# Reading a nanobody interface on a copper-binding protein

The surface this nanobody covers is built from strands and loops of a copper-binding protein from Pseudomonadota. It offers methionines, a tryptophan and a proline, along with polar and charged side chains. All structures and binding effects here are computed estimates that would need testing in the laboratory.

The target sequence is: MLLFAGAAFAQSHQATGVVKRIDAAKGVVSLKHEAIKSLNWPGMTMDFNVRDPKLIVGVKPDQQVKFEFVEDKGRYVITSIR

The starting nanobody is: QVQLVESGGGSVQAGGSLRLSCVASGDTFSISAMGWFRQAPGKEREGVAALFTSTGDKYYADSVKGRFTVSLDNAKNTVYLQMNSLKPEDTALYYCAAGTRRGRPLVNPSSVAYWGQGTQVTVSA

Modelled complex:
Amino acid sequence: MLLFAGAAFAQSHQATGVVKRIDAAKGVVSLKHEAIKSLNWPGMTMDFNVRDPKLIVGVKPDQQVKFEFVEDKGRYVITSIR
Amino acid sequence: QVQLVESGGGSVQAGGSLRLSCVASGDTFSISAMGWFRQAPGKEREGVAALFTSTGDKYYADSVKGRFTVSLDNAKNTVYLQMNSLKPEDTALYYCAAGTRRGRPLVNPSSVAYWGQGTQVTVSA
């Protein structure tokens, strides 16, 4: 495979954490996540953007989740959450 | 432009405490995160503690969690680092840092838009 076709997409990062707050109107989920090695980030609580509201249907505060996100224009956007 | 001025460094014995302050001036409404990095002799500059100014959410390097507390006084544009239970390995030049890219945490030096000049903290055994 040659494709660096993945270079046409933002790098995806995988993480685990606990949902702390959901602001569906603003498309923001606050997550207390464990360290994220792909970014060399420690565990922290931070806001992530959710542009597709279907991703957070049924997601609740205090729920432990696994999620993926990308950096897009300076923001961290969730691409999957389960 | 933003200027950051640190104060509060000094020498203490292990187990002691210090409180660092950093006053931001200039175009401070552009600041989205504030915090602290440190650099020990022979080592790379590393993130210590920071917060997002909009939410107040704080984060810490594992090596300082439970011992250091970062806080912000918005009215004074001042970020603090309370350092308790200090250890010799905390000896370093401590830099105030500010970021302007919303949502981007101050973990790597490349995320920092503005640096202070640094204040020395020395912890003797």

Numbering runs sequentially along each chain, without an antibody scheme. The site includes the target's L39 to M46 stretch, plus E71 and G74 to Y76. The binder meets it with two loops, CDR2 (including F52, D57 and Y59) and CDR3 (including R102, R104, P105 and V107). Each step mutates the baseline, the best binder so far.

## Step 1: F52V+N108Y

Does F52V+N108Y leave the binder binding better or worse than the baseline? Far worse, the prediction says. The binder's F52 rests on the target's M46, while its N108 only grazes the target's L39 and N40. With one side chain shrunk and the other enlarged, no reliable binding pose emerges, and either could be responsible.

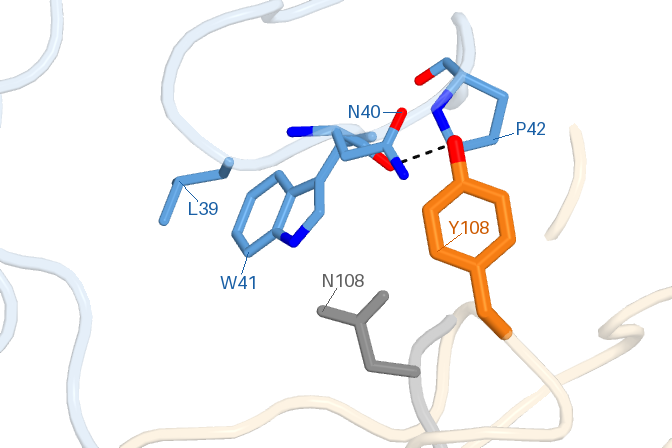
N108Y beside the target's L39, N40, W41 and P42, with the old side chain gray, the new one orange and target residues blue. The close-ups each come from a single predicted structure, whose polar contacts are dashed; the text counts only contacts that most of the models share.

## Step 2: P105D

With P105D, does the binder become less sticky? Yes, much less in the model. The binder's P105 nestles against the target's W41, M44, M46 and Y76. Aspartate yields no dependable pose, plausibly because it brings a charge into a greasy patch and removes proline's rigidity.

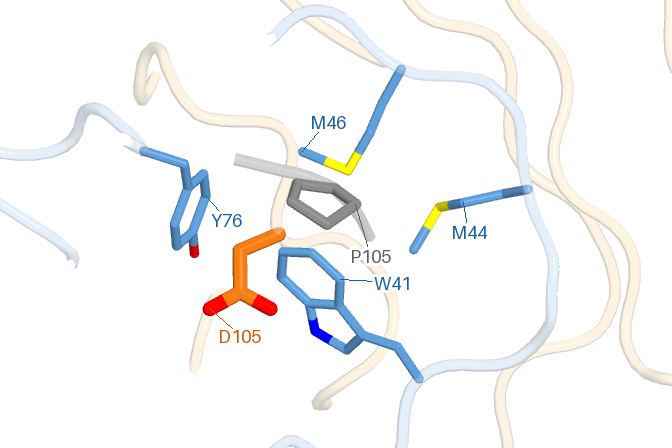
P105D laid onto the earlier pose, near the target's W41, M44, M46 and Y76.

## Step 3: S111D

Does S111D weaken or strengthen binding? It strengthens predicted binding and joins the baseline. Neither serine nor aspartate at this CDR3 position keeps steady contact with the target. However, the binder's N108 now hydrogen-bonds to the target's N40 and L39 backbone, which suggests an indirect effect on how the loop sits.

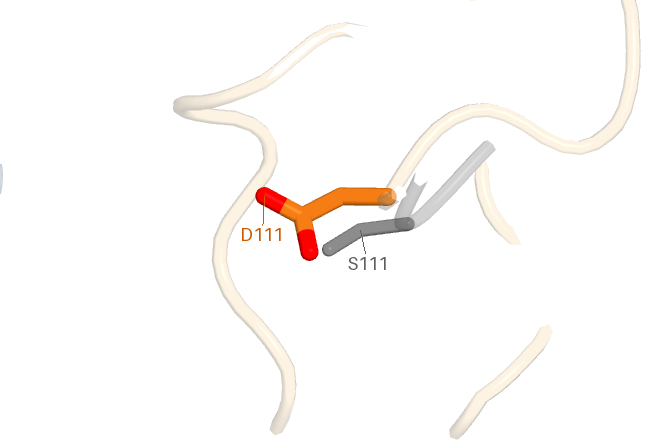
S111D, with no target residue close enough to draw.

## Step 4: V107S+N108Q

Does V107S+N108Q damage the interface? Yes, predicted binding suffers badly, and the pose becomes uncertain. Serine gives up the nonpolar bulk that the binder's V107 sets against the target's W41 and P42. Glutamine may be too long for N108's hydrogen bonds to the target's L39 and N40. The two effects cannot be separated.

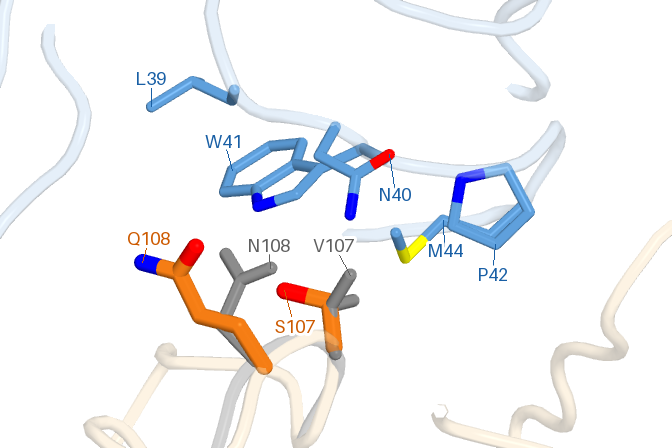
V107S+N108Q laid onto the earlier pose, near the target's L39, N40, W41, P42 and M44.

## Step 5: P105A

Is binding better or worse with P105A? It is predicted to be far worse, with no convincing pose. In this baseline, the binder's proline lies against the target's W41, M44 and M46. Alanine adds no charge, so the loss probably reflects the missing ring and its hold on the backbone.

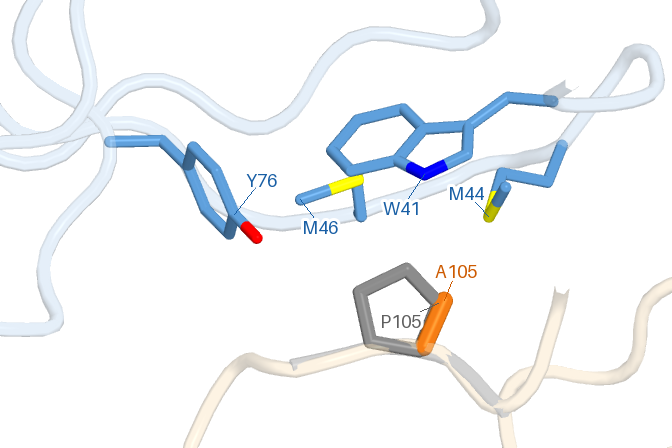
P105A laid onto the earlier pose, near the target's W41, M44, M46 and Y76.

## Step 6: R102T

Does R102T make the binder less sticky? Yes, its computed binding drops sharply and no pose is trustworthy. The binder's R102 merely brushes the target's G74, so the contacts do not explain this result.

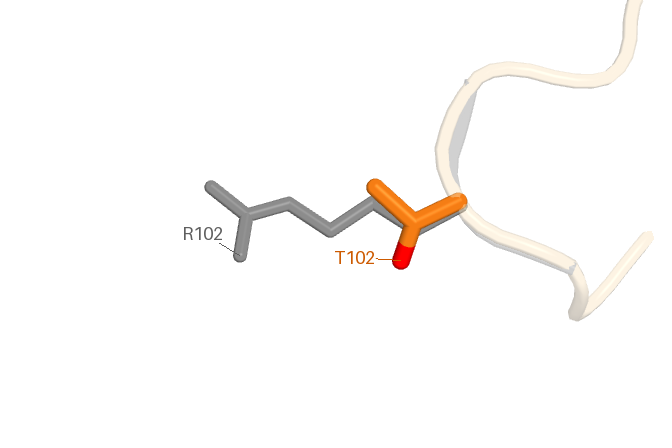
R102T laid onto the earlier pose, with no target residue close enough to draw.

## Step 7: F52Y

Does F52Y strengthen or weaken binding? It greatly weakens modelled binding, leaving the pose unresolved. Tyrosine adds only a hydroxyl to the binder's ring that meets the target's M46. That spot may lack room for the group, or a partner to hydrogen-bond with it.

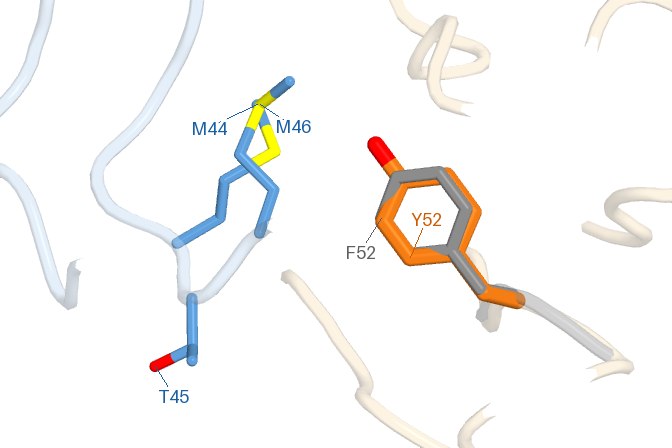
F52Y laid onto the earlier pose, near the target's M44, T45 and M46.

## Step 8: P105F

Would P105F harm the interface? Yes, binding is expected to suffer heavily. Phenylalanine is hydrophobic, yet no credible pose replaces proline's fit against the target's W41, M44 and M46. Taken with aspartate and alanine, this suggests that the position needs proline's particular shape.

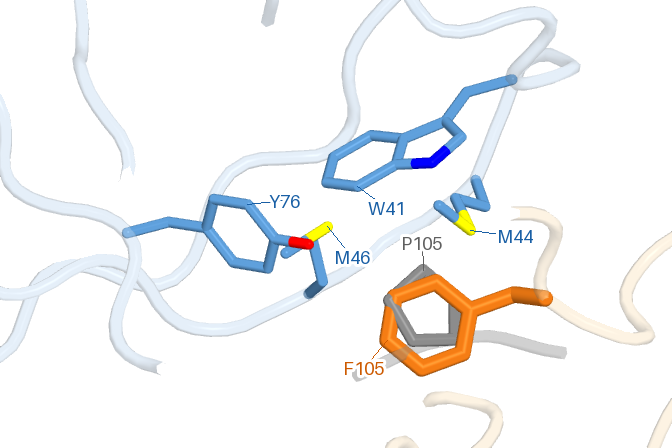
P105F near the target's W41, M44, M46 and Y76.

## Step 9: F52V

Does F52V alone leave binding better or worse? Far worse by prediction, with no settled pose, so it needs no help from N108Y to do harm. Valine is probably too short to replace the binder's aromatic ring against the sulfur-bearing side chain of the target's M46.

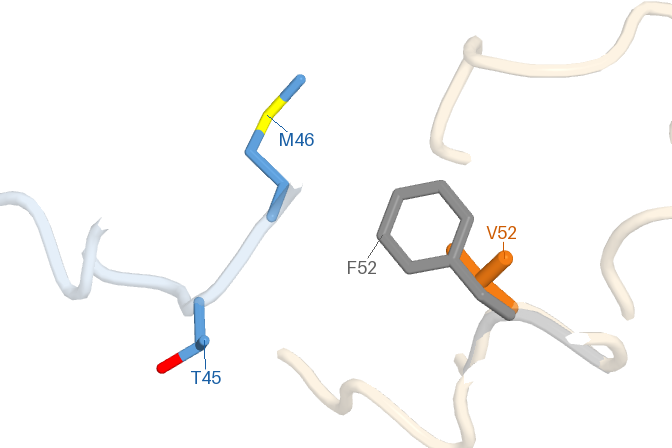
F52V laid onto the earlier pose, near the target's T45 and M46.

## Step 10: Y59R

With Y59R, does the binder lose stickiness? Yes, a great deal in the calculation, and its placement becomes unclear. The binder's Y59 lies against the target's M44. A flexible, charged arginine is likely a poor substitute for a ring on this nonpolar surface.

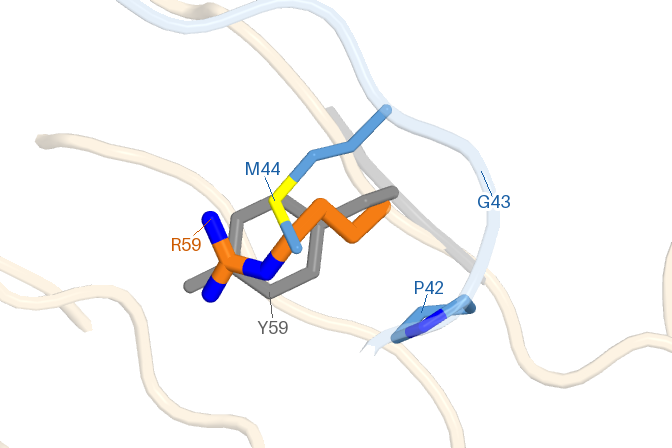
Y59R laid onto the earlier pose, near the target's P42, G43 and M44.

## Step 11: Y59R+R102Q

Does Y59R+R102Q weaken or strengthen binding? Predicted binding weakens greatly, again without a reliable pose. The binder gives up its ring on the target's M44 and its arginine near the target's G74. Y59R alone is already damaging, so we learn only that glutamine does not rescue it.

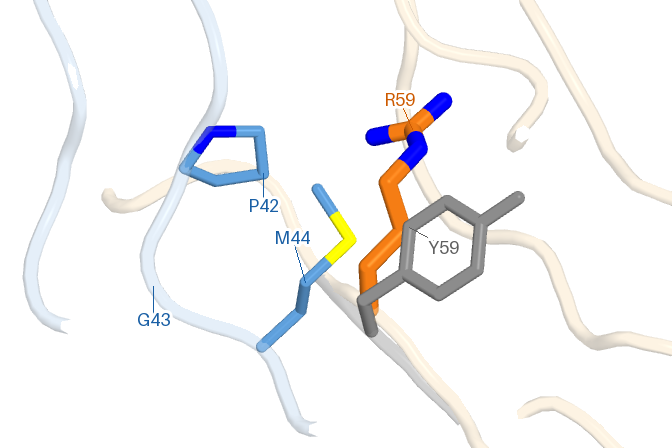
Y59R laid onto the earlier pose, near the target's P42, G43 and M44.

## Step 12: Y59R+V107N

Does Y59R+V107N damage the interface? Yes, severely in the model, which finds no dependable pose. Besides changing the ring on the target's M44, it puts a polar amide where the binder's valine meets the target's W41 and P42. Any cost of asparagine is masked by Y59R.

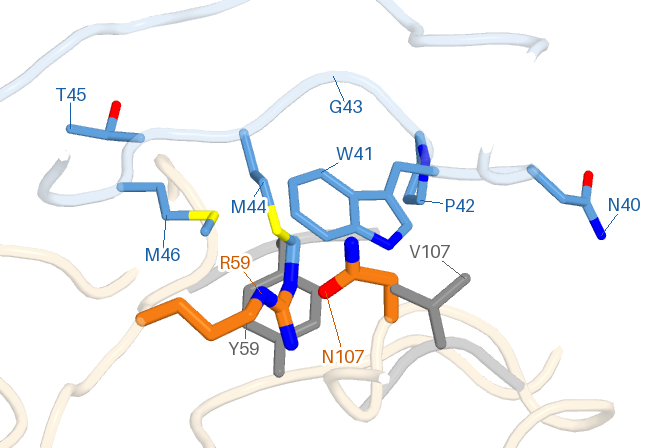
Y59R+V107N near the target's N40 to M46 stretch.

## Step 13: Y59K+R104K

Is Y59K+R104K better or worse than the baseline? Its computed binding is far worse and its pose uncertain. Lysine at binder position 59 removes the ring from the target's M44. At 104 it keeps the charge but shortens the side chain that forms a salt bridge with the target's E71. The first resembles Y59R, though neither is isolated.

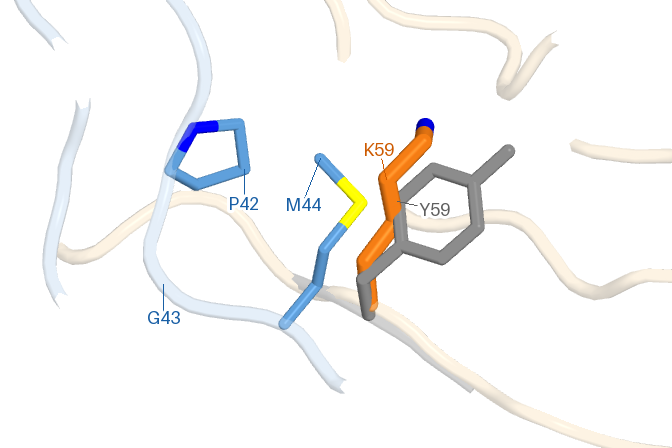
Y59K laid onto the earlier pose, near the target's P42, G43 and M44.

## Step 14: F52T

Does F52T make the binder less sticky? Yes, far less by prediction, with no clear pose. Small, polar threonine probably cannot cover the target's M46. Alongside valine and tyrosine, it points to a need for a full ring without a hydroxyl.

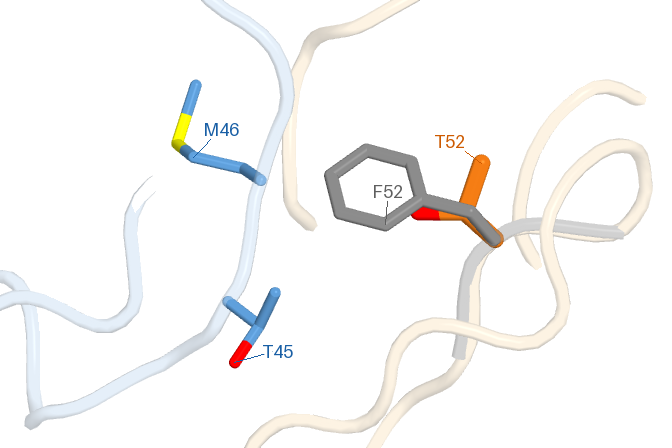
F52T laid onto the earlier pose, near the target's T45 and M46.

## Step 15: D57N+R104N

Does D57N+R104N weaken or strengthen binding? It strengthens modelled binding, and both mutations enter the baseline. The binder's N57 keeps aspartate's contact with the target's T45 and adds a hydrogen bond to that residue's backbone, something an amide can donate. It also removes a negative charge that began near the target's D47.

The binder's N104 hydrogen-bonds to the target's Y76, while the binder's R101 takes over the salt bridge to the target's E71. The binder's F52 and P105 also pick up the target's M44 and Y76, respectively. Credit belongs to the pair.

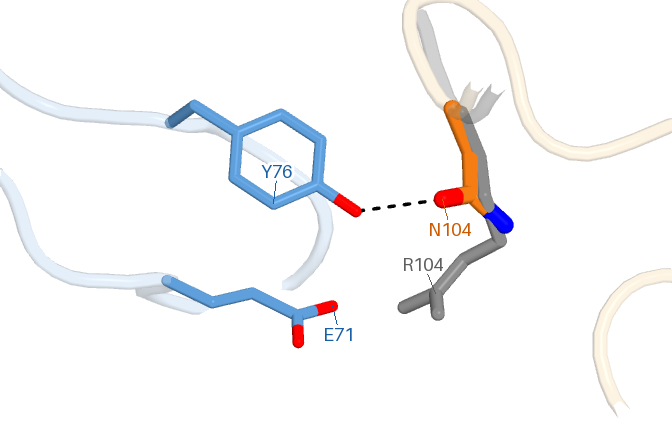
R104N beside the target's E71 and Y76.

## Step 16: Y59W

Would Y59W hurt the interface? No, predicted binding benefits, and the mutation is kept. Tryptophan lies on the target's P42 and M44, as tyrosine does in the preceding baseline, and its broader ring plausibly covers them better. The gain comes even though the binder's F52 and P105 lose their newly added contacts.

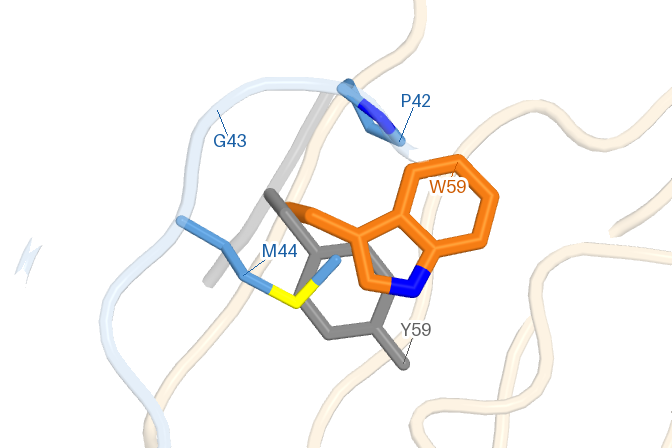
Y59W beside the target's P42, G43 and M44.

## Step 17: W59M

Does W59M leave binding better or worse? Worse, the model predicts. The pose shifts, and the binder's methionine meets the target's M46 instead of P42 and M44. The binder's N57 leaves the target's T45 for D47 and N49, and its T55 reaches the target's R75, but the salt bridge to the target's E71 disappears. A flat ring seems to anchor the binder better than a flexible chain.

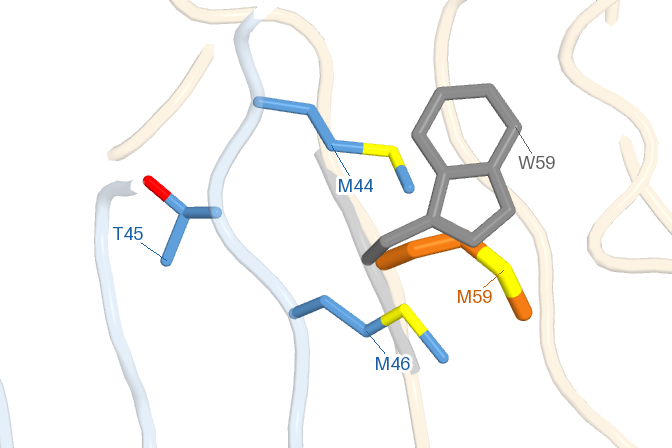
W59M near the target's M44, T45 and M46, with the old binder laid onto the new pose.

## Step 18: N108F

With N108F, does the binder become less sticky? Yes, computed binding falls steeply. Phenylalanine still touches the target's N40, but it cannot make asparagine's hydrogen bonds to N40 and the L39 backbone. This edge of the site appears to need a polar partner.

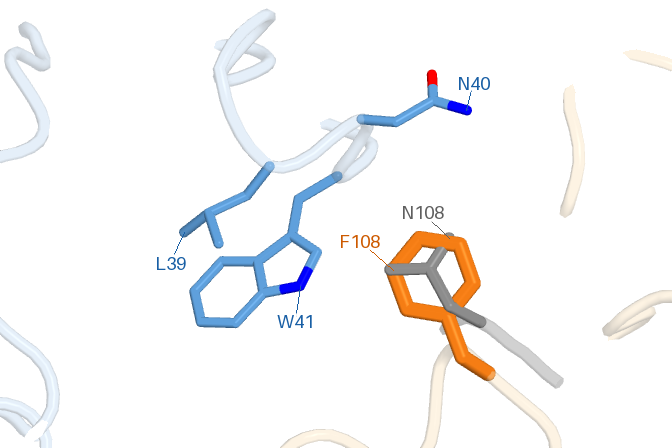
N108F beside the target's L39, N40 and W41.

## Step 19: W59Y+R102P

Does W59Y+R102P strengthen or weaken binding? It greatly weakens predicted binding. Tyrosine still covers the target's P42 and M44, but the binder's R102, which now rests on the target's R75, becomes a proline that only skims the target's G74. Tyrosine alone trails tryptophan by less in step 16, so proline probably adds to the loss.

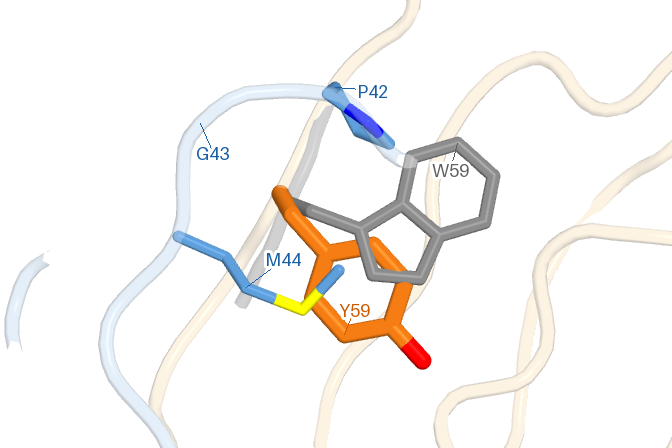
W59Y beside the target's P42, G43 and M44.

## What this target wants

The best design comes from step 16 and carries D57N+Y59W+R104N+S111D. Its predicted binding is far better than the starting nanobody's, and its interface is modelled with confidence.

Its sequence is: QVQLVESGGGSVQAGGSLRLSCVASGDTFSISAMGWFRQAPGKEREGVAALFTSTGNKWYADSVKGRFTVSLDNAKNTVYLQMNSLKPEDTALYYCAAGTRRGNPLVNPSDVAYWGQGTQVTVSA

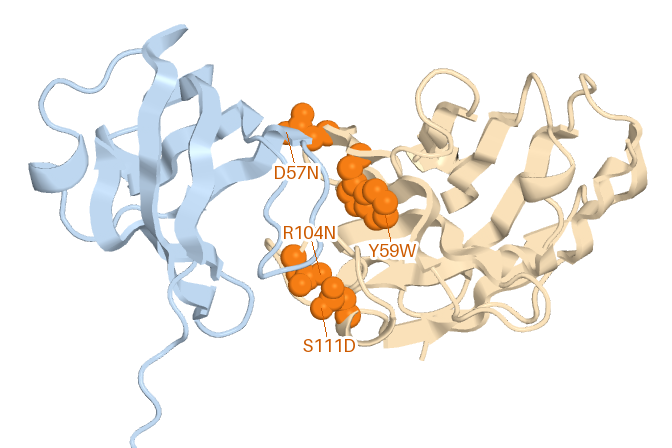
The final complex, with the target pale blue, the binder pale orange and side chains that differ from the start shown as orange spheres.

The predictions favor a closely fitted nonpolar center. The binder's F52 supplies an unadorned ring for the target's M46, and its W59 a broad ring for the target's P42 and M44. The binder's P105 fits against the target's W41 and M44, and its V107 against W41 and P42, although V107 is never mutated alone.

Around that center, they favor short amides: binder N57 for the target's T45 backbone, N104 for the target's Y76, and N108 for the target's N40 and L39 backbone. The binder's R101 pairs with the target's E71, its R102 is worth keeping beside the target's R75, and its D111 appears to help indirectly.

They argue against smaller or hydroxyl-bearing side chains at binder position 52, positive charges or flexible chains at 59, replacing the proline at 105, and putting a bulky ring at 108.